The target is a HigA2-like helix-turn-helix domain-containing protein from Nocardia.

Target sequence: MSALDLKVRLQFATAIWDRISELELSGVEAAARLGCGSTEITRIKQQKVEGFSVSKLCEWAEKLRLDVDVVFTGPSTDAHAERRHA

Starting antibody Fv, numbered sequentially along each chain: VH: QVQLVESGGGVVQPGTSLRLSCAASGFTISDYGMHWVRQAPGKGLEWVAIIFRKGNKKYYADSVKGRFTISRDNSRNTLYLQMNSLRAEDTAVYYCAKYRRSSSDGGGNGYEHWGQGTLVTVSS VL: DIQMTQSPSTLSASVGDRVTITCRASQSVWGLLAWYQQKPGKAPKLLIYKASNLLSGVPLRFSGSGSGTEFTLTISSLQPDDFATYYCQQYELKYTFGQGTKVEIK

Modelled complex:
């Protein structure tokens, strides 16, 4: 799994968990909403994303009505921290 | 005993600003989602804004976005609504409301406590 | 934004009648719908959350049903205390109320 793939999965898991928290859904309610098990909700909360495809995470984000934009910041450099701070 | 008391309403002209306060007692305001809900005279309920428990997330109705700001002061246990660029359509009784919290049987759902409201009249 | 439409806007009924109020969402709200009762000069009271869960202390003659885009509040045998205005509210995407249904004495 590439570093970019892992980064994307972690960002989705964070956003999904934040949305579940805003709705104040229980683990059981969140699982029912996403069509998954309580174990998968616990993994999302714990940022354990190795078992989830980006496709699956996108599907779950859509079921929670997350509004997602993809932004490319240009060629990869060690100066990413300066651009993010700016 | 949970109590919410709104204040700061009054009669103002369009284009002006007004800040509403909601003093809370019987619970810690930072432990709950807190909302403003308004009701124009003789009309239905309209949700205005929420501030989540974490205090860094806020959502607004489209009708007030960019003009109103919800906030709270945890040391005073008080919720605020800063209303700028007021319009005649903002005339209403403004309620603050305490959102229900998660329990072992479910998440937060609906407003279990409301204040008695404060009237804001915007007229030229 | 999700719009909520209640019907009817006004309903005349007698004590003992079965009363049904409907609420339609412009998009699915799953089961994240609440019902409120409001009497003149008072703040609203929560009756039902998650479409069908009766809040503790609410009389058993109240019930809620539905999911997705269509929801119903039913009062099985109307009592004098039930003459009020009823609002649905979705909380799936922000917190939109219906326009209200006034239940009046016939």
């Amino acid at each position: 799994m590439s570093a970019l793939d892992l980064k994307v999965r972690l960002q989705f898991a964070t956003a999904i968990w934040d949305r579940i928290s805003e709705l104040e859904l229980s683990g059981v309610e969140a699982a029912a909403r996403l069509g998954c098990g309580s174990t998968e909700i616990t993994r999302i909360k714990q940022q354990k994303v190795e078992g989830f495809s980006v496709s699956k995470l996108c599907e779950w984000a859509e079921k929670l009505r997350l509004d997602v934009d993809v932004v490319f910041t240009g060629p990869s450099t060690d100066a990413h921290a300066e651009r993010r701070h700016a | 005993q949970v109590q919410l008391v709104e204040s700061g309403g009054g009669v103002v002209q369009p284009g002006t600003s007004l800040r509403l306060s909601c003093a809370a007692s019987g619970f810690t305001i930072s432990d709950y989602g807190m909302h403003w809900v308004r009701q124009a005279p003789g009309k239905g309920l309209e949700w205005v804004a929420i501030i989540f428990r974490k205090g860094n997330k806020k959502y607004y109705a489209d009708s007030v976005k960019g003009r109103f700001t919800i906030s709270r002061d945890n040391s005073r246990n008080t919720l605020y609504l800063q209303m700028n660029s007021l319009r005649a359509e903002d005339t209403a009784v403004y309620y603050c409301a305490k959102y229900r919290r998660s329990s072992s049987d479910g998440g937060g759902n609906g407003y279990e406590h409301w204040g008695q409201g404060t009237l804001v009249t915007v007229s030229s | 934004d999700i719009q909520m439409t209640q019907s009817p806007s006004t309903l005349s009924a007698s004590v003992g009648d079965r009363v049904t109020i409907t609420c339609r969402a412009s998009q699915s709200v799953w089961g994240l719908l609440a019902w409120y009762q409001q009497k003149p000069g008072k703040a609203p009271k929560l009756l039902i959350y998650k479409a069908s869960n009766l809040l503790s202390g609410v009389p058993l003659r109240f019930s809620g049903s539905g999911s997705g885009t269509e929801f119903t509040l039913t009062i099985s045998s109307l009592q004098p205390d039930d003459f009020a205005t009823y609002y649905c509210q979705q909380y799936e995407l922000k917190y939109t109320f219906g326009q209200g249904t006034k239940v009046e004495i016939k």

All structures and binding outcomes here are computed predictions, untested by experiment.

The first trial is light-chain E92→Y. The glutamate, in CDR-L3, forms salt bridges with target R19, R33 and R65, rests against R65 and makes a backbone hydrogen bond to R19. Once the mutation is made, the predicted interaction is severely undermined. The variant has no reliable placement on the target, so its contacts are unknown. Losing a negative charge among arginines is the likely cause, and the starting antibody remains the working design.

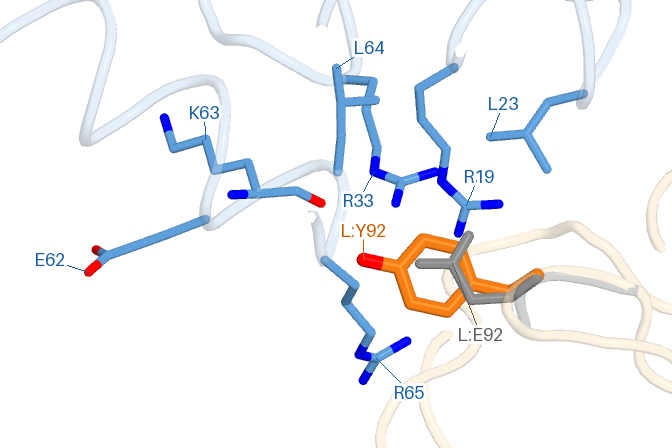
Light-chain E92→Y laid onto the earlier pose, with the old side chain gray, the new one orange and target residues, including R19, R33 and R65, blue. These views use one predicted model apiece and draw its polar contacts as dashes; the text goes by what most predictions agree on, which may be fewer bonds.

Heavy-chain F52→Y adds a hydroxyl to a CDR-H2 ring that lies against target E22. With it applied, predicted binding is maintained, and F52 stays. Tyrosine keeps the E22 contact. Heavy-chain N109 now meets target E24, while heavy-chain K57 and Y59 lose their packing against E22 and Y59 its hydrogen bond too. These shifts may roughly cancel.

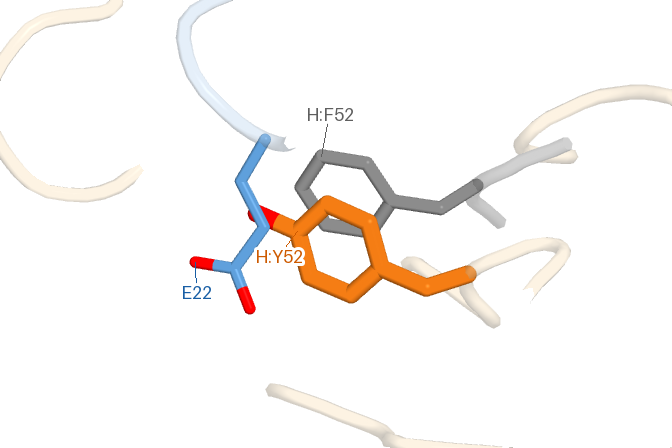
Heavy-chain F52→Y beside target E22.

Heavy-chain G108→R puts a positive charge in CDR-H3, where glycine only grazes target E24. The computed effect on binding is neutral, and the mutation is dropped. Arginine finds no lasting partner, which probably explains why its charge adds nothing.

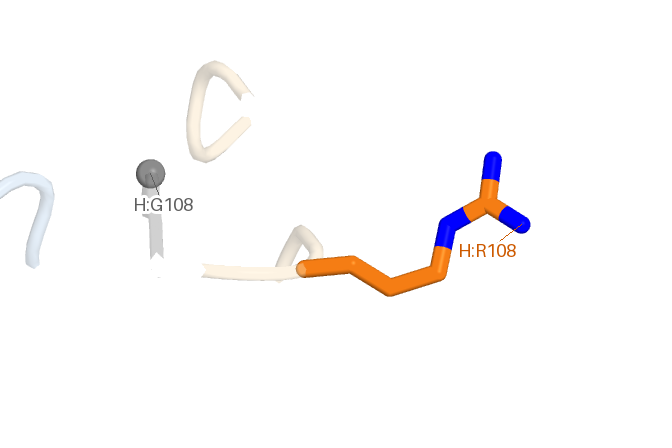
Heavy-chain G108→R, with the old binder laid onto the new pose and no target residue near enough to draw.

Light-chain E92→Q swaps the acid that bridges target R19, R33 and R65 for an amide of similar size. Judged against the working design, it confers greatly diminished predicted binding and is discarded. Again, no dependable pose emerges. Since glutamine retains the shape and can still hydrogen-bond, charge looks like the essential ingredient.

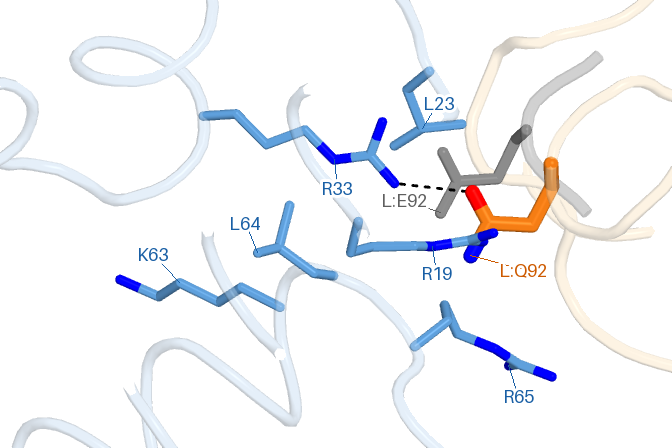
Light-chain E92→Q among target R19, R33 and R65.

Heavy-chain G108→Y places an aromatic ring at the glycine that skims target E24. The mutation is predicted to be binding-neutral, so glycine stays. Like arginine, tyrosine makes no consistent contact, suggesting that side chains here have little access to the target.

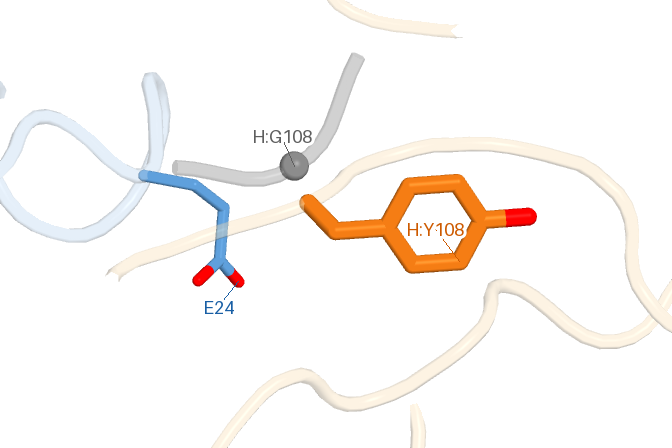
Heavy-chain G108→Y near target E24.

Light-chain E92→D shortens the acid facing target R19, R33 and R65 by one carbon. As a result, predicted affinity is gained, and D92 enters the working design. Aspartate keeps the salt bridges and backbone hydrogen bond but gives up the packing against R65. Elsewhere in the light chain, Q27 gains a hydrogen bond to target R65, L32 reaches target L25, and K50 hydrogen-bonds to the backbone of target E24. The shorter acid may let the light chain settle closer while preserving the charge that tyrosine and glutamine lack.

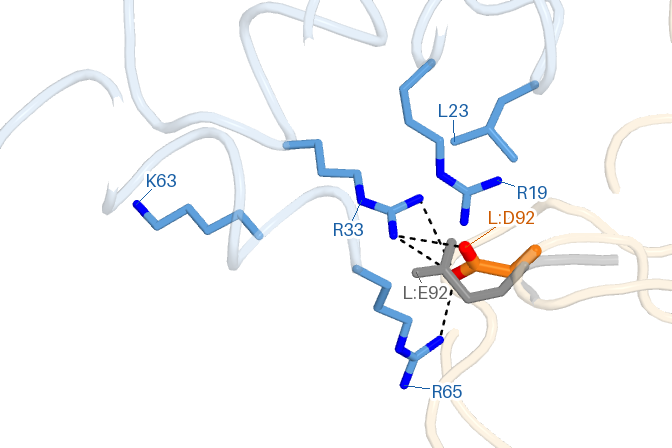
Light-chain E92→D among target R19, R33 and R65.

Light-chain Q27→D changes the CDR-L1 glutamine that now hydrogen-bonds to target R65. Once it is made, the modelled interaction is preserved at about the same level, and Q27 is retained. A salt bridge replaces the hydrogen bond, perhaps an even trade because R65 already pairs with light-chain D92.

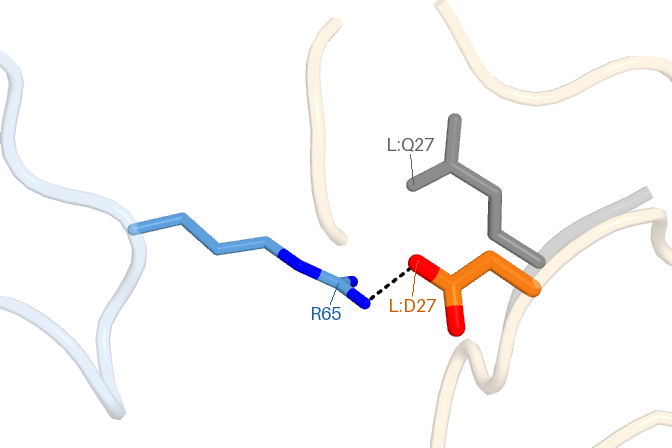
Light-chain Q27→D beside target R65.

Heavy-chain Y99→H alters a CDR-H3 residue that has no regular contact with the target at this stage. With histidine in place, binding is expected to hold steady, and the working design is unchanged. The new ring brushes target E24, apparently too lightly to matter.

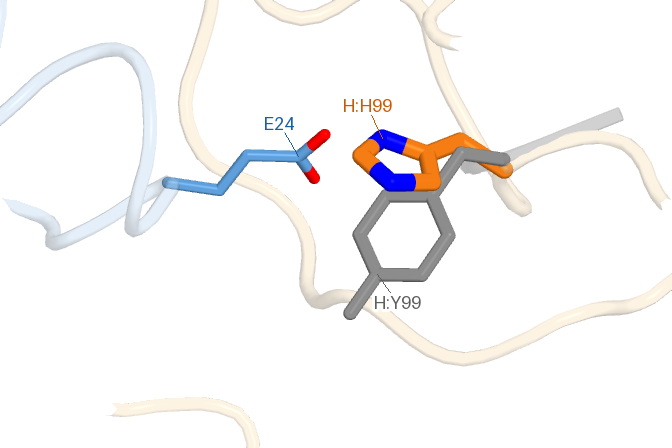
Heavy-chain Y99→H near target E24.

Heavy-chain F52→Y returns, now alongside light-chain D92, with phenylalanine still resting on target E22. The predicted effect on binding is neutral, and F52 remains. Tyrosine makes the same contact, so the shared ring seems to do the work.

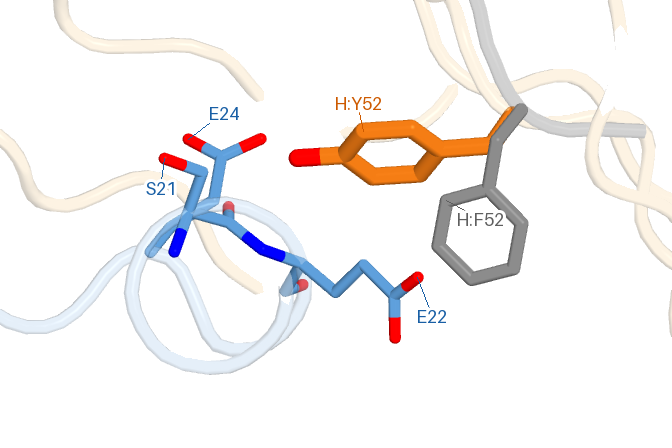
Heavy-chain F52→Y with target S21, E22 and E24.

Light-chain L32→F enlarges a CDR-L1 side chain nestled against target L23 and L25. Compared with the working design, it gives far weaker predicted binding and is rejected. Phenylalanine touches the same leucines, but light-chain D92 loses its salt bridge to target R19. The bulky, rigid ring may disturb the fit nearby, although the contacts alone do not establish this.

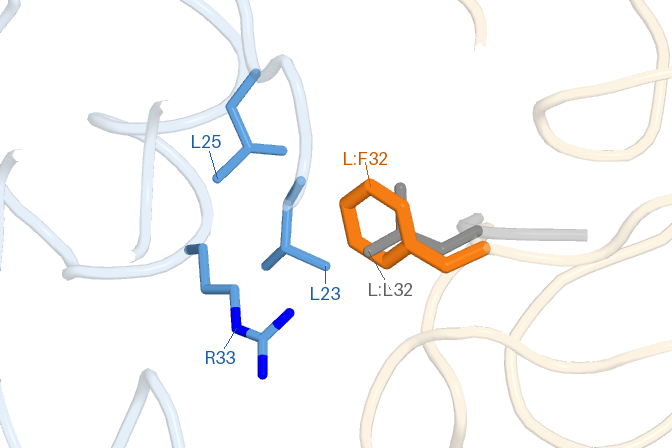
Light-chain L32→F with target L23, L25 and R33.

Heavy-chain G55→R adds a long, basic side chain at a CDR-H2 position with no stable target contact. It is a predicted gain for binding, and R55 joins the working design. The arginine lies against target D18 and forms a salt bridge with it. Heavy-chain R53 also gains a bridge to target E24, while light-chain K50 loses its hydrogen bond to that residue's backbone. This arginine probably helps because it has an acid within reach.

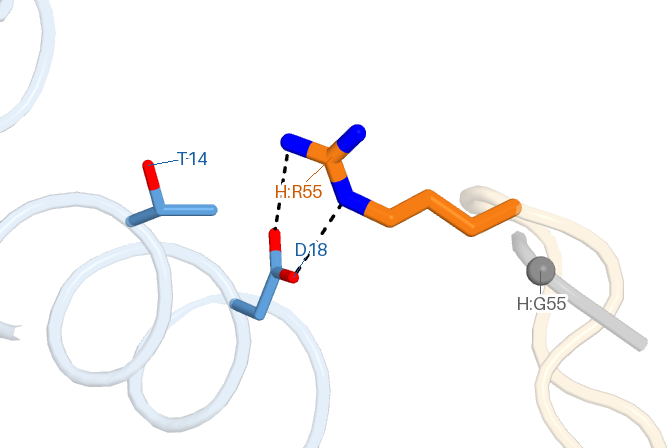
Heavy-chain G55→R with target T14 and D18.

Heavy-chain F52→Y is tried with R55 now in the same loop and the old ring still against target E22. As a result, predicted affinity is neither gained nor lost, and F52 is kept. Tyrosine holds the E22 contact, light-chain K50 regains its hydrogen bond to target E24, and light-chain D92 loses its bridge to target R19. That loss is tolerated here, so it may not by itself explain the large cost of light-chain L32→F.

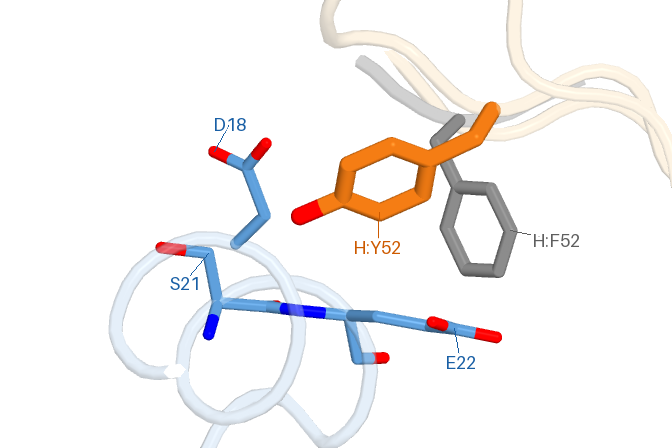
Heavy-chain F52→Y with target D18, S21 and E22.

Heavy-chain R101→N replaces a CDR-H3 arginine that leans on target E24. Once the swap is made, the predicted interaction is essentially preserved, and R101 stays. Asparagine scarcely reaches E24. The arginine has no salt bridge to lose, which may be why removing its charge matters little.

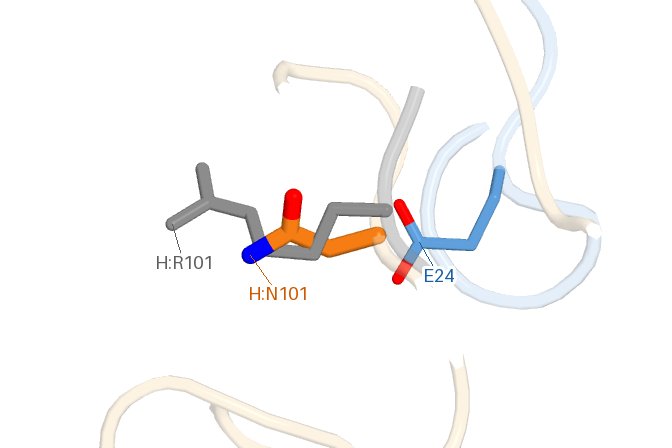
Heavy-chain R101→N near target E24.

Heavy-chain G107→R changes a CDR-H3 glycine in glancing contact with target E24 and S26. With it applied, predicted binding is reduced, so glycine is retained. The arginine finds no steady partner, and heavy-chain R53 loses its bridge to E24, although heavy-chain N109 and light-chain K50 gain contacts with that residue. The loop may need glycine's small size or flexibility here.

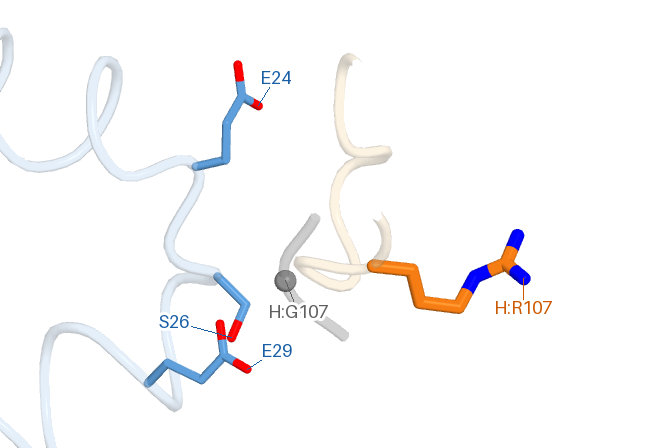
Heavy-chain G107→R with target E24, S26 and E29.

Heavy-chain Y99→F removes the hydroxyl from a tyrosine that, in the current working design, sits against target E24. Its computed effect on binding is neutral, and Y99 remains. Phenylalanine keeps the contact, suggesting that the hydroxyl is dispensable.

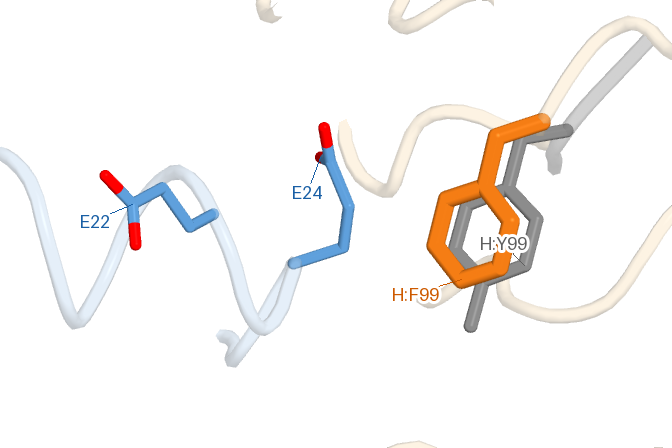
Heavy-chain Y99→F with target E22 and E24.

Light-chain W30→D puts a small acid in CDR-L1, where tryptophan lies against target R33. Judged against the working design, it confers improved predicted binding and is carried forward. A salt bridge to R33 replaces the packing. Charge pairing seems to suit this arginine-rich patch better than a broad aromatic surface.

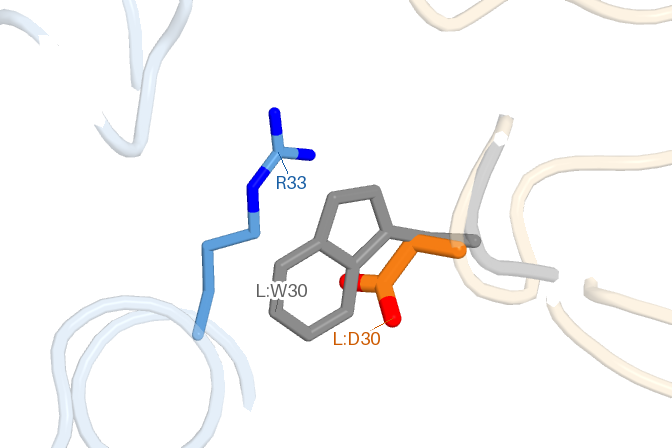
Light-chain W30→D beside target R33.

The best design combines light-chain E92→D and W30→D with heavy-chain G55→R. It is predicted to bind far better than the starting antibody, and its interface is modelled with confidence.

Final design: VH: QVQLVESGGGVVQPGTSLRLSCAASGFTISDYGMHWVRQAPGKGLEWVAIIFRKRNKKYYADSVKGRFTISRDNSRNTLYLQMNSLRAEDTAVYYCAKYRRSSSDGGGNGYEHWGQGTLVTVSS VL: DIQMTQSPSTLSASVGDRVTITCRASQSVDGLLAWYQQKPGKAPKLLIYKASNLLSGVPLRFSGSGSGTEFTLTISSLQPDDFATYYCQQYDLKYTFGQGTKVEIK

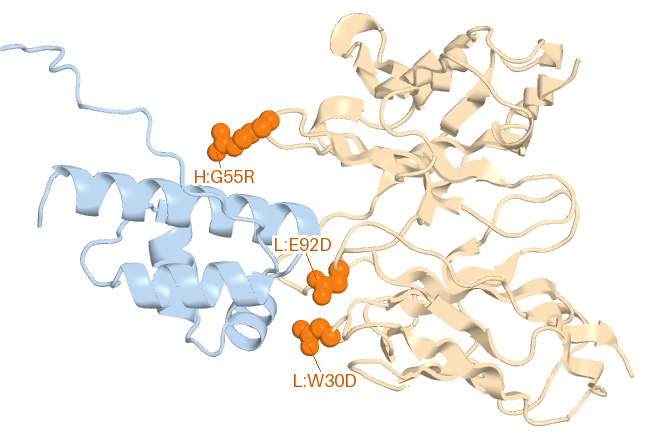
The final complex, with the target pale blue, the binder pale orange and side chains that differ from the start as orange spheres.

For this target, the predictions favor matching each charged patch with well-placed opposite charges. Target R19, R33 and R65 call for an acid at light-chain 92, preferably aspartate, supported by another aspartate at light-chain 30. Beside them, leucine at light-chain 32 suits target L23. The acidic stretch of target D18, E22 and E24 is met by a basic heavy-chain CDR-H2, with arginine favored at 55 and further salt bridges from R53, K54 and K57. Heavy-chain S102 hydrogen-bonds to target E24 and light-chain K50 pairs with target E29, though neither position is varied. Either phenylalanine or tyrosine serves at heavy-chain 52 and 99.

The predictions disfavor removing the charge at light-chain 92, a bulky ring at light-chain 32 and arginine in place of heavy-chain G107. Added charge is not enough by itself: it brings no predicted benefit at heavy-chain 108, where it finds no partner, or at light-chain 27, where it replaces an existing hydrogen bond.